Designing a minibinder for an Xcc1710-like domain

How can one small protein cover a surface where hydrophobic side chains lie among arginines and glutamates? Burying the greasy groups releases water, while burying a charge without a partner costs energy. That is the problem at this site on an Xcc1710-like domain-containing protein from Pseudomonadota.

Target: MKLHQDNNDNANVVTGYGDDHIMVNKLRHDGNLILTADSIHAPWAPLVRGDLVALSAEDLAAVAALRPEIIIVGTGRRQRFPAPVLLRPLIEARIGFEFMDLAAACRTYNILVAEGRAVALALLFESAP

Starting binder, 68 residues: MEEEIVRKLARKLGVSEEMARAYVELQYELYEVIKKRAEREGRSVAGYMMSPEETFEEILKMPDEEEQ

Here is the predicted structure of the unmutated complex.
């Protein structure tokens, strides 16, 4: 009767994505969002469109409030980095971070979830849903 | 660990050297986790994230204020 189960069988994983959405466990979610293994938070950073100039300290604080060990920020089609001042509170809170294009961010998130790491994926889409 | 990189990051980010060192160590740990999993699946880590050294250089290149 018993089946082999991964400890992450019910975890949120990315199963697809497009220019304005992500598929989490085959279900579509539109627009900027935060994804963890057990939660989805939207809306997030609703005015930011791949351009990090509009990204605020409050936007990153919302991700940090989930107390992840690492934040992966997907910045759309290309890797982009924010102003260094936005990174300071994350370092002070001992939270790791990386900024990656959308595809890399989703792949990296799935690996970290599979390894049992407390990762938050924060996605910024270039196109409105 | 490169102590010069730690000092540069601390100055750039406005944090103590202790905090910058903790960040650097975490980035290396994360990179190794990703690298080992990717290699186990027959894939290059380059399709996932750049090396910690490349990430630090990108941070150090940033202007202190946002510019487009």
């Amino acid at each position: 009767m018993k089946l082999h189960q991964d400890n992450n069988d019910n975890a949120n994983v990315v199963t697809g994505y497009g220019d304005d959405h992500i598929m989490v466990n085959k279900l579509r979610h539109d627009g900027n969002l935060i994804l963890t293994a057990d939660s989805i938070h939207a809306p997030w950073a609703p005015l930011v469109r791949g351009d990090l100039v509009a990204l605020s300290a409050e936007d990153l604080a919302a991700v940090a409030a989930l107390r992840p060990e690492i934040i992966i920020v997907g910045t759309g089609r290309r890797q982009r980095f924010p102003a260094p001042v936005l990174l300071r509170p994350l370092i002070e809170a001992r939270i790791g971070f990386e900024f990656m294009d959308l595809a890399a961010a989703c792949r990296t998130y799935n690996i970290l979830v599979a390894e049992g790491r407390a990762v938050a994926l924060a996605l910024l889409f270039e196109s409105a849903p | 660990m490169e102590e010069e990189i730690v000092r540069k990051l601390a100055r750039k980010l406005g944090v103590s050297e202790e905090m910058a060192r903790a960040y650097v160590e975490l980035q290396y740990e994360l990179y190794e986790v990703i690298k080992k999993r990717a290699e186990r699946e027959g894939r290059s880590v380059a399709g996932y994230m750049m090396s910690p050294e490349e990430t630090f250089e990108e941070i150090l290149k940033m202007p202190d204020e946002e510019e487009q």

All structures and outcomes here are computed predictions, so real binding may differ. Mutations are always in the binder, and the residues they contact belong to the target. Each trial modifies the current lead, initially the starting binder.

Trial 1. Binder Leu13 lies against target Pro84, Leu87 and Ile91, Val15 against Arg88 and Ile91, and Met50 against Gln79 and Phe81. Would you rate Leu13Trp/Val15Asn/Met50Tyr as positive, negative or null for affinity?

Result: Negative, the model predicts. No reliable bound arrangement emerges, so contacts cannot identify the mutation responsible.

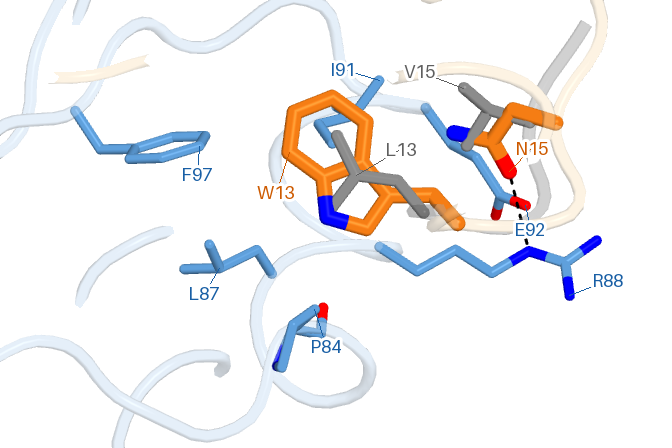
Leu13Trp and Val15Asn near target Pro84, Leu87, Arg88 and Ile91, with old side chains gray, new ones orange and target residues blue. Only one of the repeated predictions is pictured each time, with dashes for its possible hydrogen bonds; some don't hold up in repeat predictions, and the text doesn't count them.

Trial 2. In the binder's loops, Tyr48 touches Arg107 and Ile111 and makes a backbone hydrogen bond to Thr108, while Met62 touches Phe81, Pro82 and Pro84. Does Tyr48Ala/Met62His improve or worsen binding?

Result: Neither; it is predicted to be neutral. Ala48 only grazes Ala104 and Arg107, and His62 meets Ala83 and Pro84. New packing of binder Ile59 against Leu87 may offset the losses.

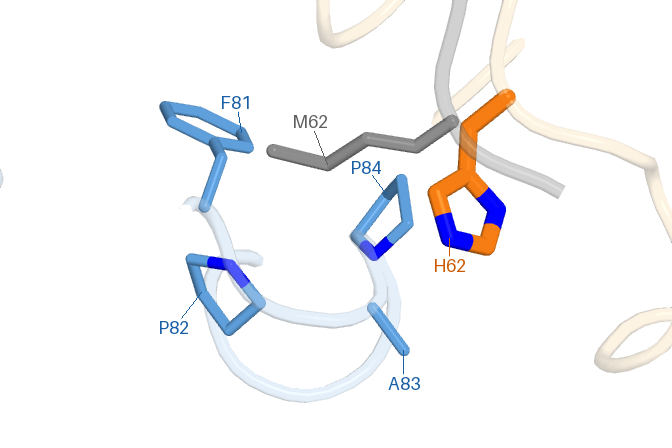
Met62His beside target Phe81, Pro82, Ala83 and Pro84.

Trial 3. Binder Leu13 covers Pro84, Leu87 and Ile91, Leu30 contacts Ile70 and Leu112, and Glu58 rests on Phe81. Which way does affinity move with Leu13Ala/Leu30Ile/Glu58Lys?

Result: Nowhere; predicted affinity stays about level. Ile30 and Lys58 keep the old contacts, while Ala13 loses most of its own. Added packing by binder Val15, Ala22 and Leu26 may compensate.

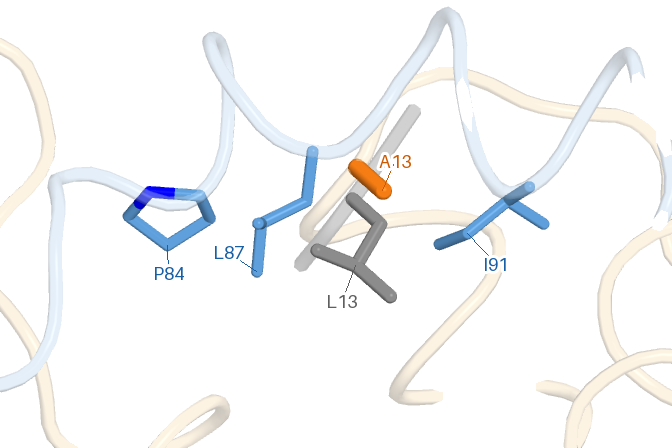
Leu13Ala facing target Pro84, Leu87 and Ile91.

Trial 4. On the binder's second helix, Met19 touches Glu92 and Val33 touches Glu115; loop residue Met50 meets Gln79 and Phe81. Should Met19Tyr/Val33Trp/Met50Leu be considered a downgrade from the current lead?

Result: Yes, a predicted downgrade. The binder cannot be placed with confidence. Crowding by the bulky new rings is plausible, but no mutation is tested alone.

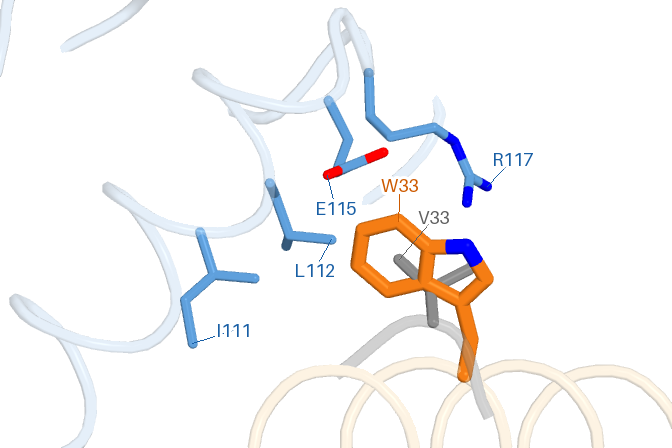
Val33Trp near target Ile111, Leu112, Glu115 and Arg117.

Trial 5. Binder Val15 contacts Arg88 and Ile91, Ile34 nestles among Thr108, Ile111 and Leu112, and Met50 meets Gln79 and Phe81. Is Val15Gln/Ile34Ala/Met50Tyr harmful or helpful?

Result: Very harmful, by prediction, with no dependable complex to inspect. Removing the hydrophobic bulk of Ile34 or lengthening residue 15 could each contribute, as could Tyr50.

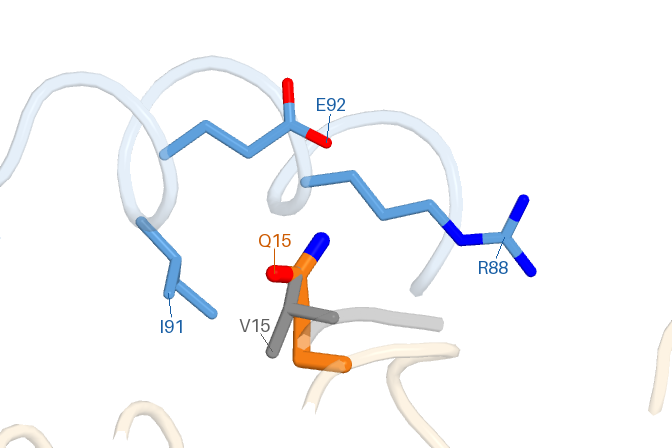
Val15Gln beside target Arg88, Ile91 and Glu92.

Trial 6. Binder Met19 leans on Glu92, and Glu58 on Phe81. Is Met19Ile/Glu58Arg positive, negative or null for affinity?

Result: Null, most likely, as modelled. Ile19 touches Ile91 and Glu92, and Arg58 hydrogen-bonds to Gln79. Binder Val15 loses Ile91 and Met50 loses Phe81, so gains and losses may cancel.

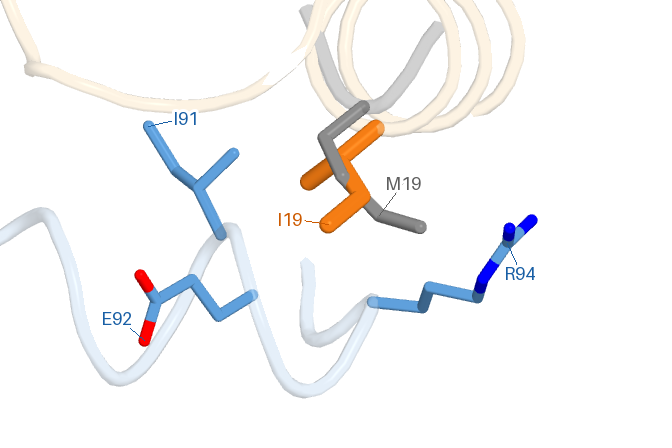
Met19Ile near target Ile91, Glu92 and Arg94.

Trial 7. Ala22, on the binder's second helix, scarcely reaches Arg94. Can you tell whether Ala22Trp improves or worsens binding?

Result: It improves predicted binding, and this variant becomes the current lead. Trp22 lies against Arg94 and Ile95, and neighbouring binder Tyr23 gains a hydrogen bond to the Phe97 backbone. The broad indole probably fills space that a methyl group leaves open, and its flat face suits packing against arginine.

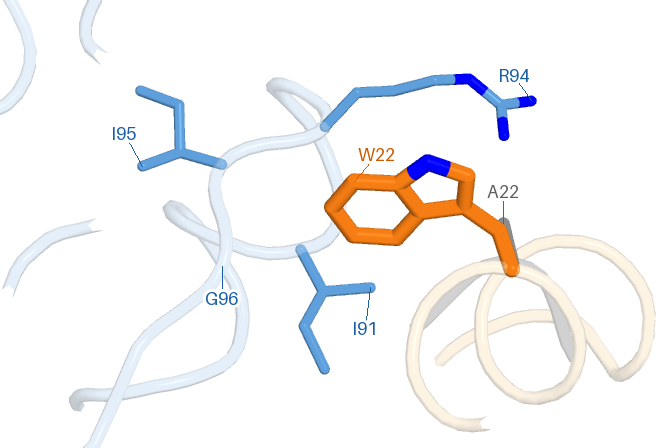
Ala22Trp beside target Ile91, Arg94, Ile95 and Gly96.

Trial 8. Binder Trp22 now covers Arg94 and Ile95. In which direction does affinity move with Trp22Ile?

Result: Downward, in the prediction. Ile22 reaches only Arg94, and binder Tyr23 loses its hydrogen bond to Phe97. Hydrophobicity alone seems insufficient here without the ring's reach.

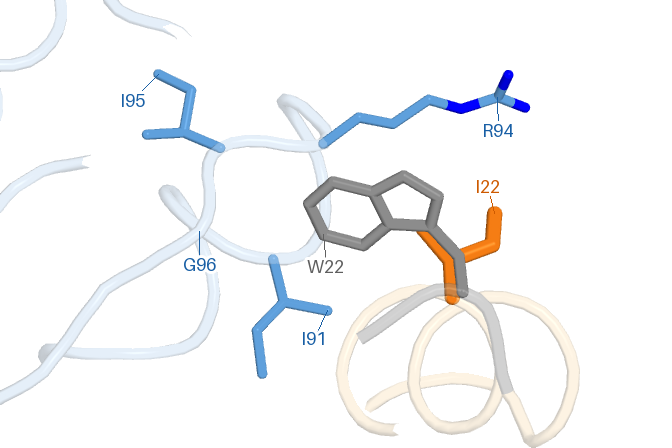
Trp22Ile beside target Arg94 and Ile95.

Trial 9. In the current lead, loop residue Val15 touches Ile91. Should Val15Lys count as a downgrade?

Result: Yes, a large predicted downgrade, although Lys15 contacts Arg88 and Ile91 and forms a salt bridge with Glu92. Binder Leu13 loses Pro84, and Met62 trades Leu87 for Pro82. The long, charged side chain may disturb nearby packing and cost more to desolvate than its salt bridge repays.

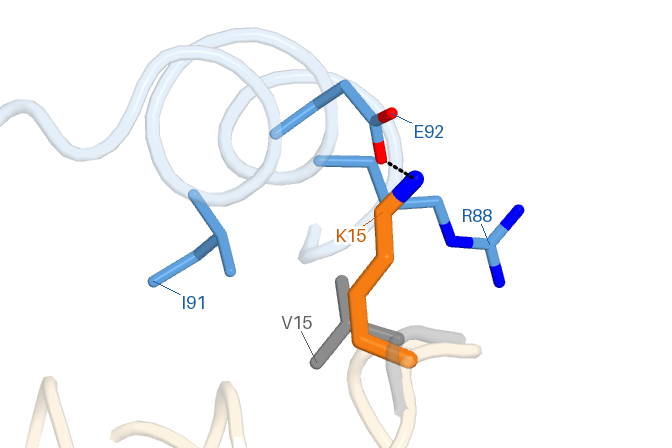
Val15Lys among target Arg88, Ile91 and Glu92.

Trial 10. Binder Tyr23 spans Ile91, Gly96 and Phe97, hydrogen-bonding to the backbone of the last. Is Tyr23Ile harmful or helpful?

Result: Harmful, according to the model. Ile23 retains only Ile91, and binder Thr55 loses its hydrogen bond to Glu98. Binder Gln27 picks up the Phe97 backbone, but that apparently cannot replace a ring that both packs and bonds.

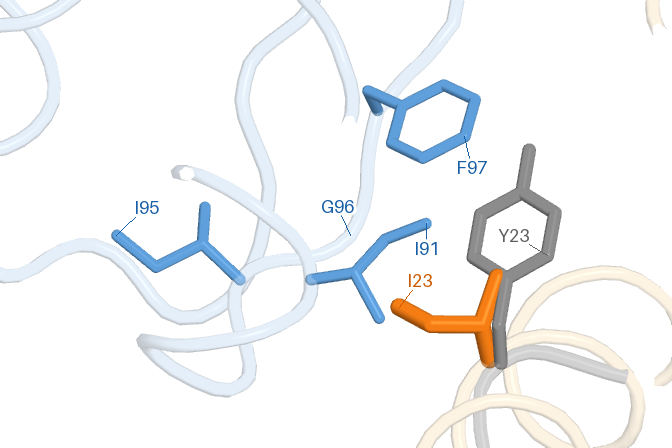
Tyr23Ile near target Ile91, Gly96 and Phe97.

Trial 11. Binder Val15 touches Ile91, while Tyr48 lies against Arg107 and Ile111 with a backbone hydrogen bond to Thr108. How would you rate Val15Ser/Tyr48Phe for affinity: positive, negative or null?

Result: Null is the prediction. Both new residues preserve those contacts, suggesting that the tyrosine hydroxyl is dispensable and that position 15 accepts a polar group if it is small.

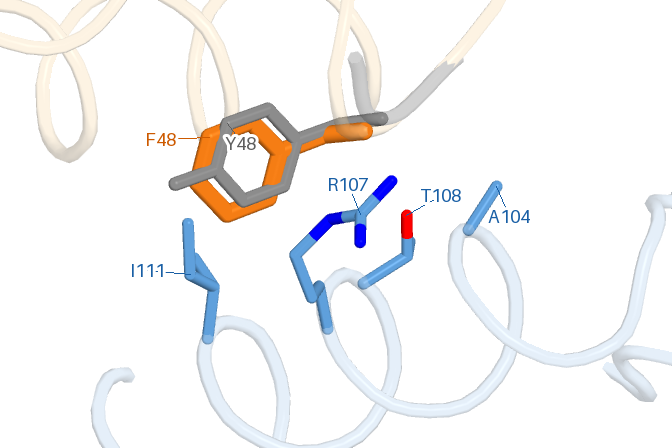
Tyr48Phe beside target Arg107, Thr108 and Ile111.

Trial 12. Lys61, on the binder's third helix, has no lasting target contact, and Met62 touches Phe81, Pro84 and Leu87. Does Lys61Ala/Met62Leu improve or worsen binding?

Result: It improves modelled binding, and both mutations join Trp22 in the current lead. Ala61 has no steady partner either, and Leu62 keeps only Phe81 and Pro84, so the contacts do not explain the gain. Alanine's preference for helices or leucine's lower flexibility might contribute.

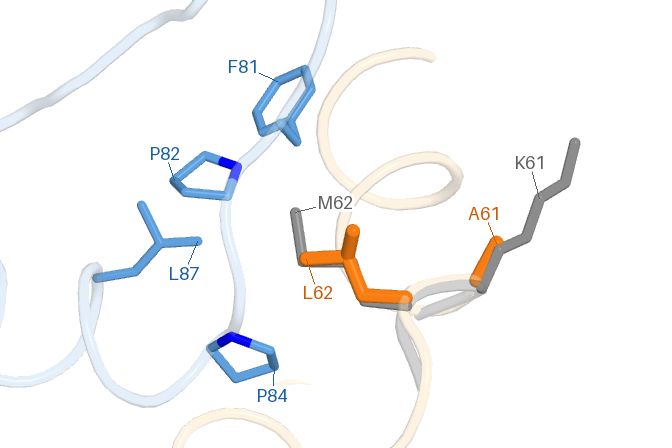
Lys61Ala/Met62Leu with target Phe81, Pro84 and Leu87.

Trial 13. Binder Gly47 makes a backbone hydrogen bond to Arg107, and Leu62 rests on Phe81 and Pro84. Which way does affinity move with Gly47Gln/Leu62Lys?

Result: Downward, as computed. Gln47 keeps the bond, while Lys62 adds Pro82 and a hydrogen bond to the Phe81 backbone. These gains may be outweighed by placing a charge beside a hydrophobic patch, or by repulsion as binder Arg43 approaches target Arg107.

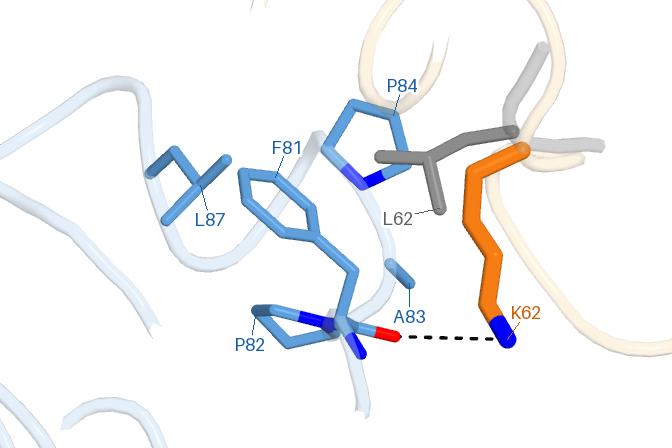
Leu62Lys near target Phe81, Pro82 and Pro84.

Trial 14. Lys12, on the binder's first helix, contacts Pro84, and Glu18 brushes Arg94. Is Lys12Tyr/Glu18Asp a downgrade from the current lead?

Result: Yes, a downgrade is expected. Tyr12 still meets Pro84, while Asp18 has no stable contact. The shorter acid may reach Arg94 less well, though the two effects cannot be separated.

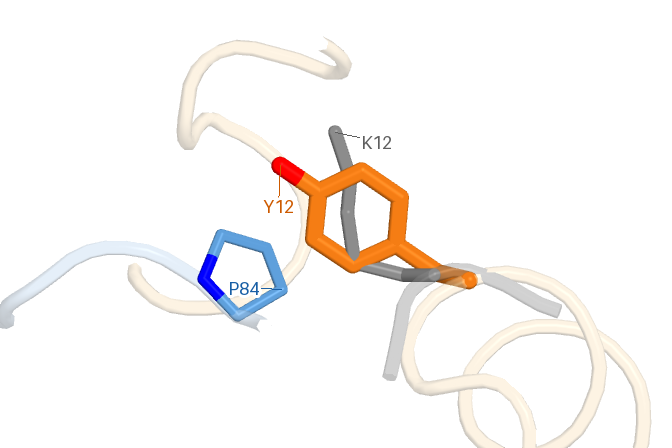
Lys12Tyr beside target Pro84.

Trial 15. Binder Gly14 grazes Arg88, Met19 touches Glu92, and Gly47 has its backbone hydrogen bond to Arg107. Is Gly14Leu/Met19Asp/Gly47Leu harmful or helpful?

Result: Helpful, the prediction suggests, and all three enter the current lead. Leu14 settles against Arg88, Asp19 forms a salt bridge with Arg94, and Leu47 preserves the backbone bond. Both added packing and charge pairing are plausible contributors, but neither is isolated.

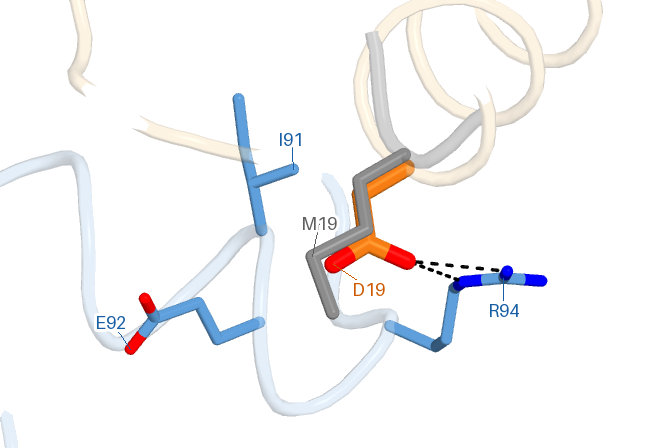
Met19Asp near target Ile91, Glu92 and Arg94.

Trial 16. Binder Asp19 pairs with Arg94, Met50 meets Gln79 and Phe81, and Glu58 touches Phe81. Would you rate Asp19His/Met50Gln/Glu58Lys positive, negative or null for affinity?

Result: Null, as far as the model can tell, so the current lead stands. His19 exchanges the salt bridge for packing against Ile91 and Glu92, Gln50 makes only glancing contacts, and Lys58 adds a hydrogen bond to Gln79. These changes may balance.

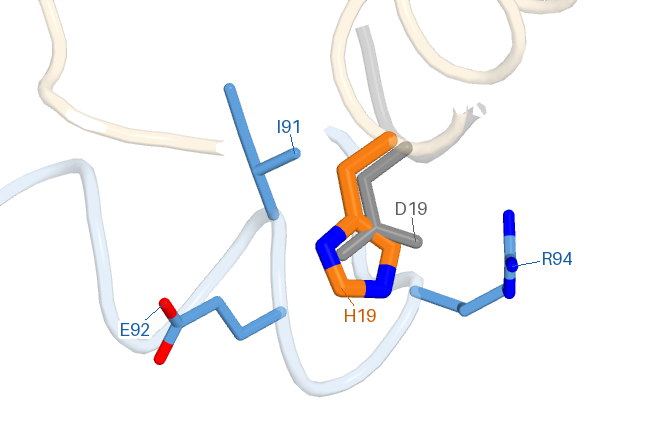
Asp19His near target Ile91, Glu92 and Arg94.

The best design overall comes from trial 15 and carries Gly14Leu/Met19Asp/Ala22Trp/Gly47Leu/Lys61Ala/Met62Leu. It is predicted to be far better than the starting binder, with a confidently modelled interface.

Final binder: MEEEIVRKLARKLLVSEEDARWYVELQYELYEVIKKRAEREGRSVALYMMSPEETFEEILALPDEEEQ

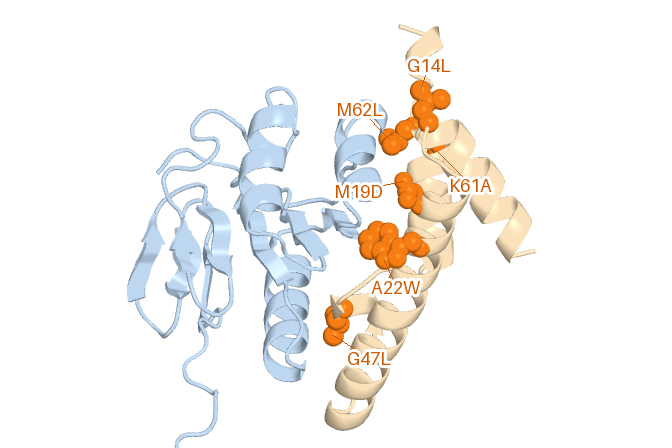
The final complex, with the target pale blue, the binder pale orange and side chains that differ from the start as orange spheres.

What does this target want? The predictions most clearly favor large aromatics on the binder's second helix: Trp22 over target Arg94 and Ile95, and Tyr23 against Ile91, Gly96 and Phe97. Further along, binder Leu30 and Ile34 supply hydrophobic packing, while Glu29 and Arg37 pair with target Arg117 and Glu115. Binder acids at 18 and 19 complement target Arg94, although position 19 tolerates other chemistry.

In the binder's loops, the favored design has Leu14 against target Arg88, Met50 against Gln79 and Phe81, and Leu62 against Phe81 and Pro84, though these positions are only tested in combinations. Either tyrosine or phenylalanine maintains the packing at 48, and position 15 appears best kept small. The predictions argue against lysine at 15, against replacing the ring at 22 or 23 with isoleucine, and against assuming that an extra salt bridge or hydrogen bond makes a better binder.